# Nanobody design against an Aspergillus ABM domain-containing protein

The target is an ABM domain-containing protein from Aspergillus: MSSGEFYNIVKLVPKPGKFNEVVEAFKTLSKYVEANEPKTQIYYAVQPYNTEELVIVEKYTDTENLKAHASTPEFKAFSKAIGPCLAQPPQMQRGGFVAGFAGRSKL

Starting nanobody, numbered sequentially along the chain: EVQLVESGGGLVQPGRSLTLSCAASGFTFGIIQMGWYRQAPGKQRELVAAIYADYTFPADSVKGRFTISRDNAKNSIYLQMNSLRPEDTALYYCAAIDYFTGEIYWGQGTQVTVSS

Modelled complex:
């Protein structure tokens, strides 16, 4: 069982015409996570250019942090909302930090 | 650790039906995505159908013929295979993704052979 920090990279591929619905579901979940799950250190999504795909980047303190997140009614509501919108099942990869930084003030 | 046991494979004639079963046991708390994959001789393993929560994702090659379903009380998934064709001949594997560890668990496979 992992006791250290780790990342999840999750790719979602919505059905044609369902991208915005998936984005709105993620916005709702991410606002909840930011306000209520202080152990979750990174939780955002990006859209690769020229795709209708959503790539979510998550960083957790440990596996217990993820277990708590995944057990919330809000996460379950997210999963229920996006399920019918997806063209393929979510793809997930887990990894560790290699190098870099996050967060600079914008000017 | 999760263990997956498939059953229901066999030899059938074209046009007939089979139902595959896969039971998950062990620590299954974090498993919300499961699926059926198959591997024919000399080919790569390919997705046949997946289930995420209560939503299903059949591969295009089997859409309309195969249906995946899940019984959460038994930690089991099923694959109903109708209108079987010789090209469906393969070793069929159950897979489960443990959302909490990120690990993918595979069963040992059950052989489906479709021939006259």
């Amino acid at each position: 069982m992992s006791s250290g920090e780790f990342y999840n990279i999750v790719k979602l591929v919505p059905k044609p015409g369902k991208f915005n619905e998936v984005v709105e579901a993620f916005k709702t979940l991410s606002k909840y996570v930011e306000a209520n799950e202080p152990k979750t250190q990174i939780y955002y999504a990006v859209q690769p250019y020229n795709t209708e795909e959503l790539v979510i980047v998550e960083k957790y303190t440990d596996t217990e942090n993820l277990k708590a997140h995944a057990s919330t009614p809000e996460f379950k509501a997210f999963s229920k909302a996006i399920g019918p919108c997806l063209a393929q099942p979510p793809q997930m990869q887990r990894g560790g930090f290699v190098a870099g930084f996050a967060g600079r003030s914008k000017l | 650790e999760v263990q997956l046991v498939e059953s229901g494979g066999g030899l059938v004639q074209p046009g007939r039906s089979l139902t595959l079963s896969c039971a998950a046991s062990g620590f299954t708390f974090g498993i919300i995505q499961m699926g059926w994959y198959r591997q024919a001789p000399g080919k790569q393993r390919e997705l046949v159908a997946a289930i995420y929560a209560d939503y299903t994702f059949p591969a295009d090659s089997v859409k309309g013929r195969f249906t995946i379903s899940r019984d959460n009380a038994k930690n089991s998934i099923y694959l109903q295979m109708n209108s079987l064709r010789p090209e469906d001949t393969a070793l069929y594997y159950c897979a489960a993704i443990d959302y909490f560890t990120g690990e993918i668990y595979w069963g040992q496979g059950t052989q489906v052979t479709v021939s006259s």

All structures and binding outcomes here are computed predictions, and none has been measured in an assay.

## Design 1: F57→L, I97→L, F100→Y

The binder's F57, in CDR2, lies against the target loop L86–P89. In CDR3, I97 grazes target M92, and F100 meets target K67 and A70.

The modelled interaction holds about level, so the start remains the running best. L57 loses target L86, L97 settles against M92, and Y100 shifts to T63, while binder L47 reaches P89. These gains and losses may cancel.

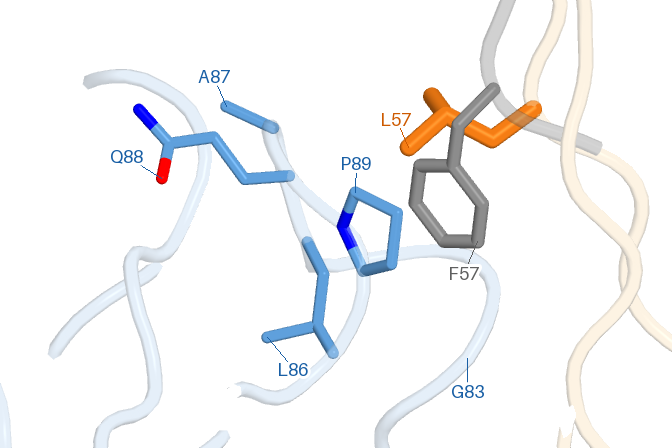
F57→L beside target G83 and L86–P89, with the old side chain gray, the new one orange and target residues blue. Throughout, dashed lines are the polar contacts of just the one model drawn; the discussion ignores those that don't recur across predictions.

## Design 2: Y52→N, Y55→L

Both edits replace CDR2 tyrosines. Y52 rests against target S79 and P90 and hydrogen-bonds to S79, while Y55 covers target G83 and P84.

The modelled interaction gets far weaker, and the edits are dropped. No reliable pose emerges, but losing the broad aromatic surface at either position could be responsible.

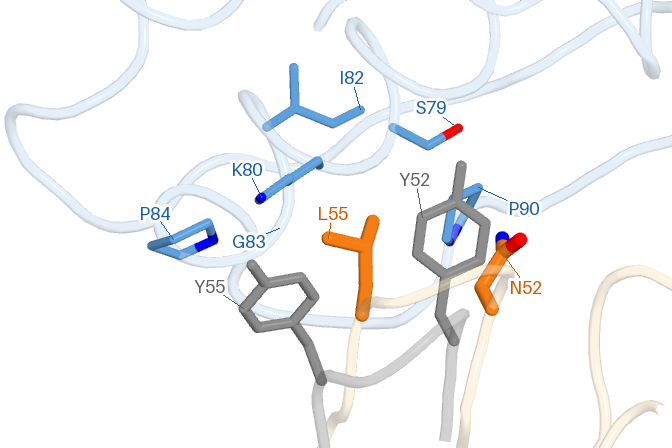
Y55→L and Y52→N near target S79, K80, I82–P84 and P90.

## Design 3: F29→I, Y52→L, Y55→I

The same tyrosines become aliphatic, as does CDR1's F29, which skims target S71.

A much weaker modelled interaction follows, with no dependable pose, and the start stays the running best. Hydrophobicity alone appears not to replace these rings, though their separate roles are unresolved.

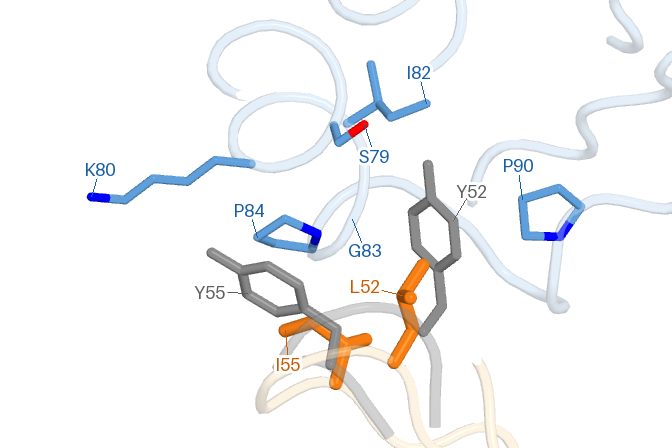
Y55→I and Y52→L near target S79, K80, I82–P84 and P90.

## Design 4: G102→Y

G102, in CDR3, only brushes M92 and R94 on a target strand.

With tyrosine there, the modelled interaction is essentially unchanged, and the edit is not kept. Y102 reaches target N8 and M92–R94, but binder Y99 loses M92, which may offset the gain.

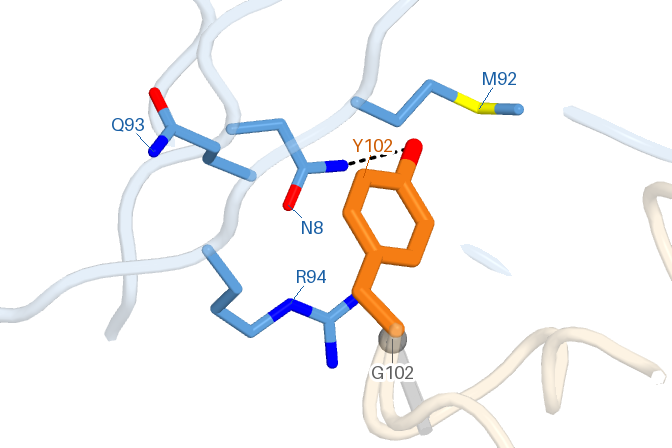
G102→Y with target N8 and M92–R94.

## Design 5: D54→G, F100→V

CDR2's D54 has no lasting contact with the target. Binder F100 leans on the target helix at K67 and A70, and its backbone hydrogen-bonds to target R94.

The modelled interaction gets stronger, making this the running best. V100 keeps only the backbone bond, and G54 remains out of contact. The contacts do not explain the gain, though glycine may ease the CDR2 turn.

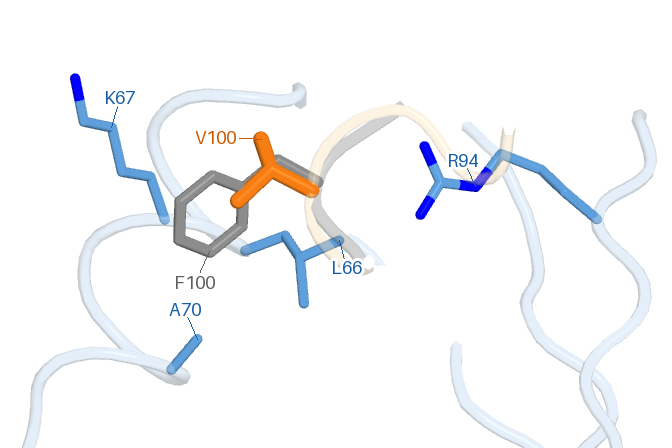
F100→V with target L66, K67, A70 and R94.

## Design 6: Y52→F, G102→S

Binder Y52, hydrogen-bonded to target S79 and touching P90, loses its hydroxyl. G102, at the edge of target M92 and R94, gains a small side chain.

There is little change in the modelled interaction, and design 5 stands. F52 keeps P90 but loses S79, and S102 meets R94. Binder Q33 loses its hydrogen bond to the P90 backbone. The ring at 52 seems more important than its hydroxyl.

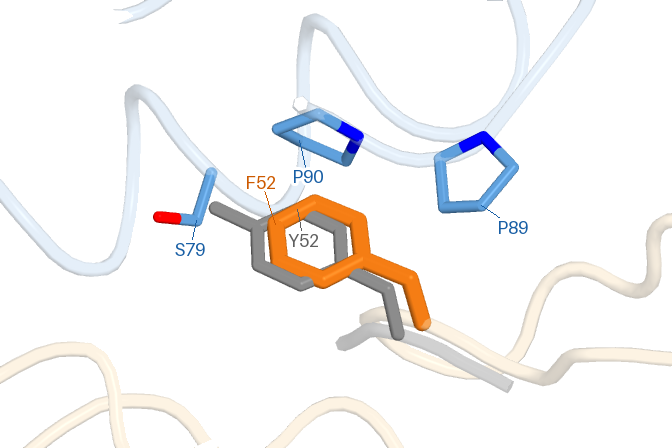
Y52→F with target S79, P89 and P90.

## Design 7: I31→L, A50→M, F57→V

CDR1's I31 makes no regular contact. In CDR2, A50 touches target P89 and F57 spans L86–P89.

The modelled interaction weakens sharply, and none of the edits is kept. The binder cannot be placed with confidence. Methionine might crowd P89, or valine might be too short to cover the loop.

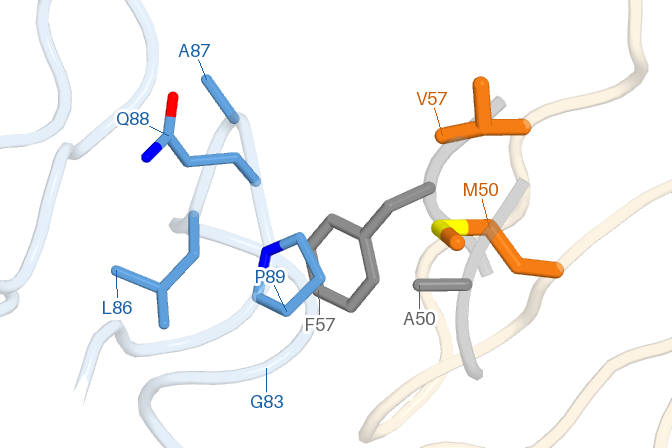
F57→V and A50→M beside target G83 and L86–P89.

## Design 8: F57→N, Y99→R, G102→N

Binder F57 covers target L86–P89, and G102 grazes M92 and R94. CDR3's Y99 sits among target L66, A70, F75 and M92, with a backbone bond to R94.

This design is discarded, as its modelled interaction is far weaker and its pose uncertain. Polar or charged side chains probably suit these largely nonpolar patches poorly, but no single edit can be blamed.

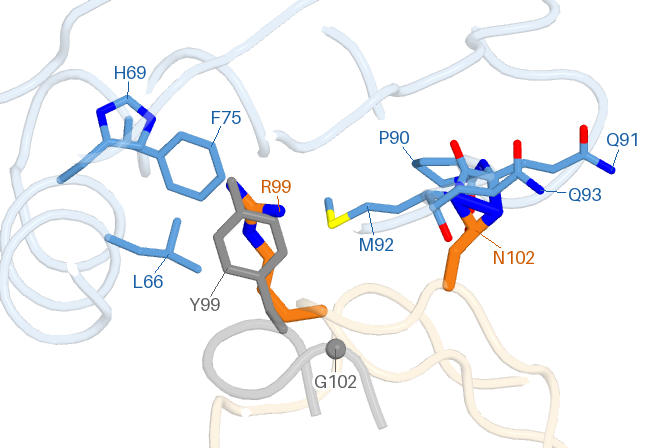
Y99→R and G102→N among target L66, H69, F75 and P90–Q93.

## Design 9: Y55→R, F57→I

In the running best, Y55 touches target K80, G83 and P84, while F57 lies along the adjoining target loop.

The modelled interaction becomes much weaker, leaving design 5 in place. With no trustworthy pose, the cause is speculative: arginine may repel K80, or branched isoleucine may fit the loop poorly.

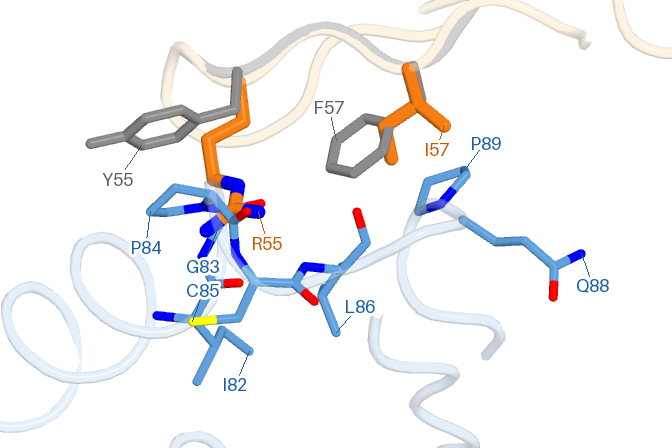
F57→I and Y55→R laid onto the earlier design's pose, beside target I82–L86, Q88 and P89.

## Design 10: I31→Y, Q33→V, G102→W

In CDR1, I31 lacks a target partner, while Q33 touches target P89 and hydrogen-bonds to the P90 backbone. G102 skims target M92 and R94.

Together the edits weaken the modelled interaction and are dropped. Y31 reaches target K76 and W102 covers M92–R94, but V33 cannot make the hydrogen bond. Binder Y99 also loses target L66 and its R94 bond, suggesting that CDR3 is displaced.

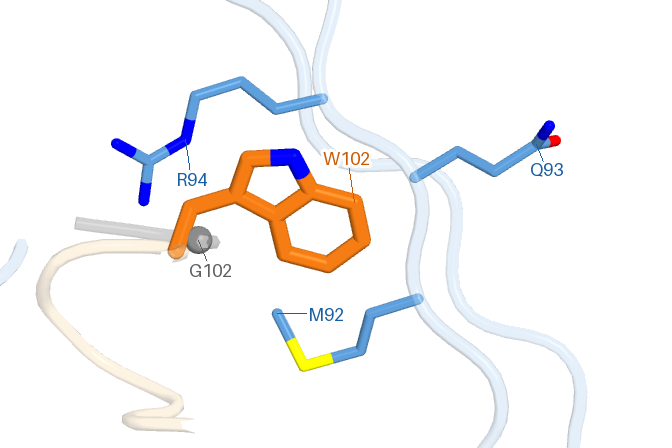
G102→W with target M92–R94.

## Design 11: E103→M

E103, in CDR3, has no persistent target contact.

Methionine makes the modelled interaction stronger, and this becomes the running best. M103 is also out of contact, but binder V100 now meets target K67. The benefit is probably indirect, through loop shape or the loss of a negative charge.

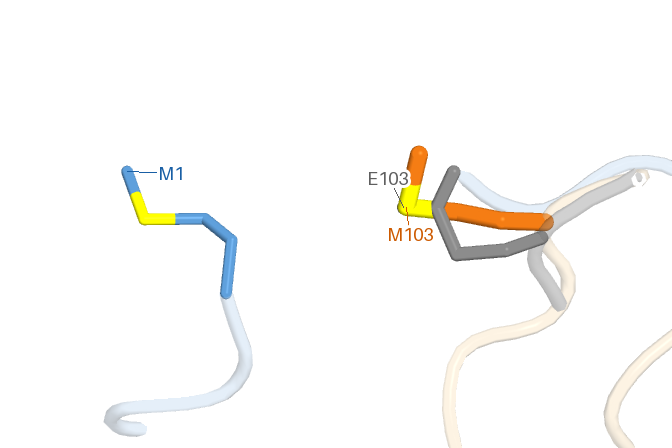
E103→M with target M1.

## Design 12: Y52→I

Binder Y52 now rests against target L86 and P90.

This edit alone makes the modelled interaction far weaker, and it is not kept. I52 loses hold of the target, and the damage spreads: binder F29 leaves target K67, Y99 leaves A70, and Q33 loses its P90 bond. A ring at 52 likely helps seat the whole binder, consistent with designs 2, 3 and 6.

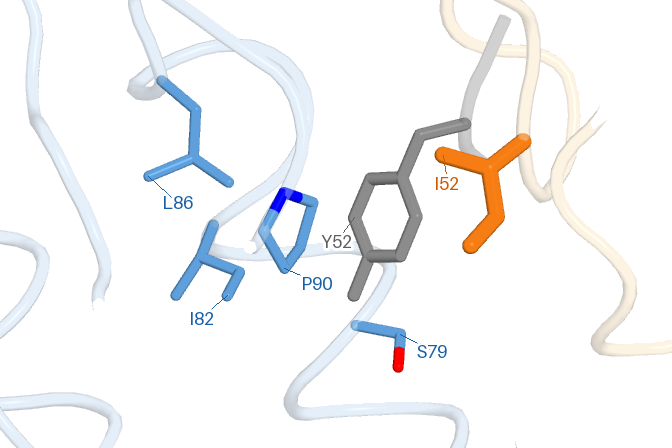
Y52→I with target S79, I82, L86 and P90.

## Design 13: F29→S, I97→F, T101→A

In the running best, F29 touches target K67 and A70, I97 has no stable contact, and T101 bonds to target R94 through its backbone.

The modelled interaction strengthens, and all three edits carry forward. S29 only brushes K67, F97 finds no steady partner, and A101 keeps the bond, which needs no threonine side chain. Binder I32 gains target F75, so CDR1 may have resettled, though no edit is isolated.

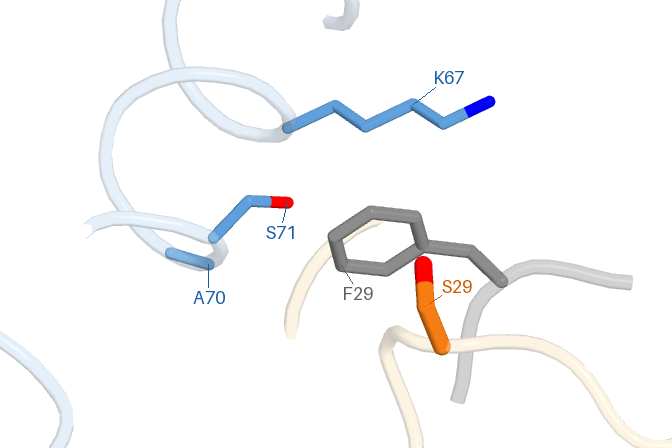
F29→S with target K67, A70 and S71.

## Design 14: Y55→T, I104→R

Binder Y55 covers target G83 and P84, while CDR3's I104 lies off the interface.

The pair gives a stronger modelled interaction and a new running best. T55 keeps only G83, R104 makes no lasting contact, and binder I32 and A50 lose target F75 and P89, respectively. The contacts leave the gain unexplained, but a ring at 55 appears dispensable.

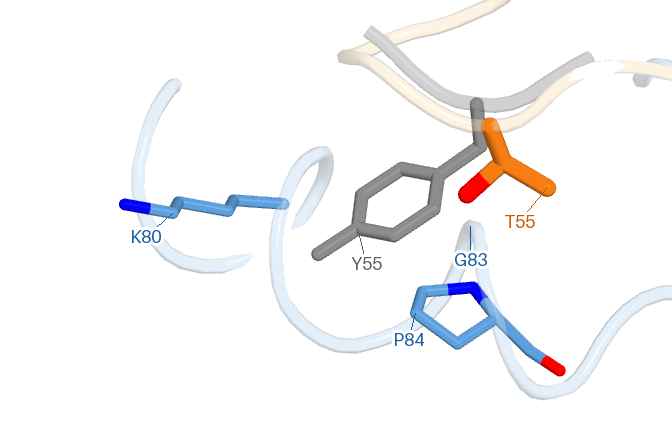
Y55→T with target K80, G83 and P84.

## Design 15: V100→Q

Binder V100 touches target K67 and forms a backbone bond to R94.

With glutamine, the modelled interaction gets weaker, so valine stays. Q100 retains those contacts, and binder I32 and A50 even gain target M92 and P89, respectively. The contacts show no cause, but a flexible polar side chain may cost more to immobilize and desolvate.

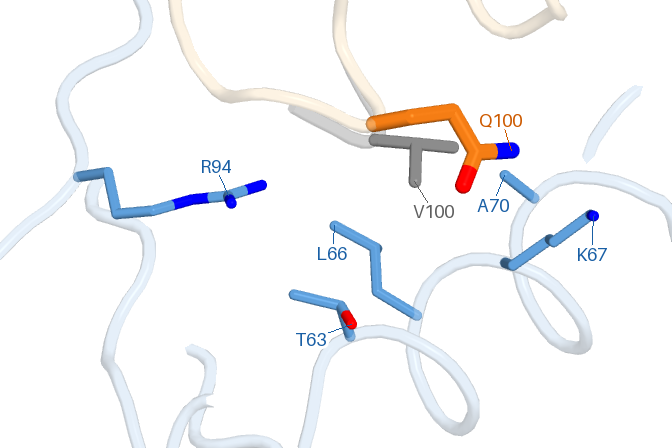
V100→Q with target T63, L66, K67, A70 and R94.

## Design 16: F57→D

Binder F57 still lies across target L86–P89.

The modelled interaction is far weaker with aspartate, and design 14 stands. D57 leaves the loop for a salt bridge with target K15. Binder Q33 loses target P89 and P90, and Y52 loses its S79 bond. New contacts with target Y60, K80 and P84 suggest a shifted pose that cannot make up for the lost nonpolar packing.

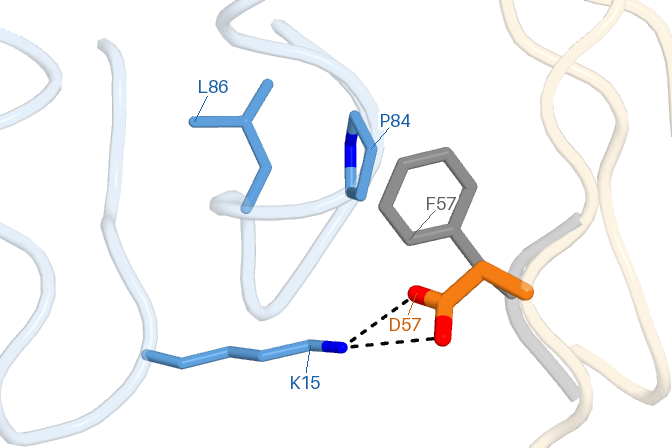
F57→D with target K15, P84 and L86, the old binder laid onto the new pose.

## Design 17: Q33→E, M34→V, Y52→F

Binder Q33 touches target P89 and bonds to the P90 backbone, while its neighbour M34 has no regular contact. Y52 bonds to target S79 and also meets I82, G83, L86 and P90.

The modelled interaction gets stronger, and this becomes the running best. Those hydrogen bonds disappear, but E33 keeps P89, and F52 keeps its packing except at L86. Framework L47 reaches target P89, and binder Y99 hydrogen-bonds to target Y60. Better overall seating may be the reason, with no one edit clearly responsible.

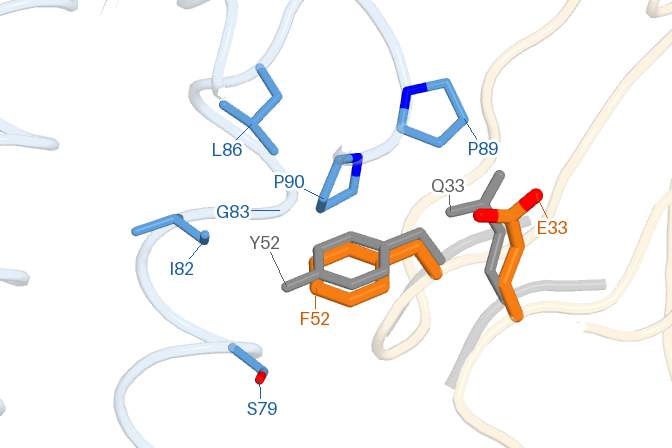
Y52→F and Q33→E with target S79, I82, G83, L86, P89 and P90.

## Design 18: G102→W

Binder G102, lightly touching target M92 and R94, becomes tryptophan, this time as a single edit.

The result is a weaker modelled interaction, so glycine stays. W102 covers target M92–R94, but binder Y99 trades its Y60 bond for one with N8 and loses A70, while binder E33 leaves P89. As in designs 4 and 10, bulk at 102 seems to gain contact at Y99's expense.

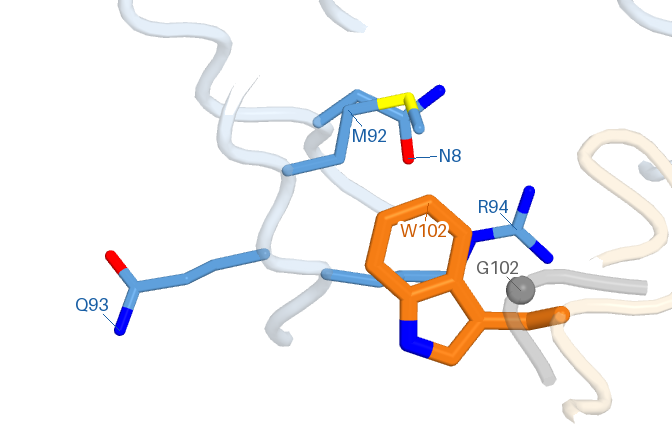
G102→W with target N8 and M92–R94.

## The final design

Design 17 is the overall best, with a modelled interaction far stronger than the start's. It carries F29→S, Q33→E, M34→V, Y52→F, D54→G, Y55→T, I97→F, F100→V, T101→A, E103→M and I104→R, and its interface is predicted with confidence.

Final sequence: EVQLVESGGGLVQPGRSLTLSCAASGFTSGIIEVGWYRQAPGKQRELVAAIFAGTTFPADSVKGRFTISRDNAKNSIYLQMNSLRPEDTALYYCAAFDYVAGMRYWGQGTQVTVSS

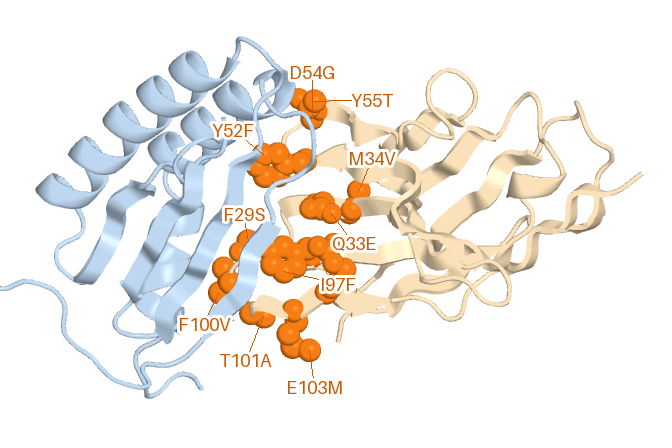
The final complex, with the target pale blue, the binder pale orange and side chains that differ from the start as orange spheres.

## What this target wants from a binder

The predictions favor aromatic anchors in CDR2. Binder position 52 takes phenylalanine or tyrosine against target S79, I82, G83 and P90. F57 covers target L86–P89, with binder E33 and L47 also meeting P89. Leucine is the only replacement tolerated at 57, and it appears only alongside other edits.

In CDR3, the favored arrangement places Y99 among target L66, A70, F75 and M92, hydrogen-bonded in the final model to E58 and Y60. Binder F97 also touches M92 there, and the backbone of 99–101 holds target R94. Compact side chains suit positions 100–102. Positions off the interface also deserve attention, as E103→M shows.

The predictions disfavor nonaromatic residues at 52, aspartate at 57, glutamine at 100 and tryptophan at 102. Valine, isoleucine or asparagine at 57 and arginine at 99 are suspect, though seen only in combination. Extra contacts are not expected to help when they unseat the anchors.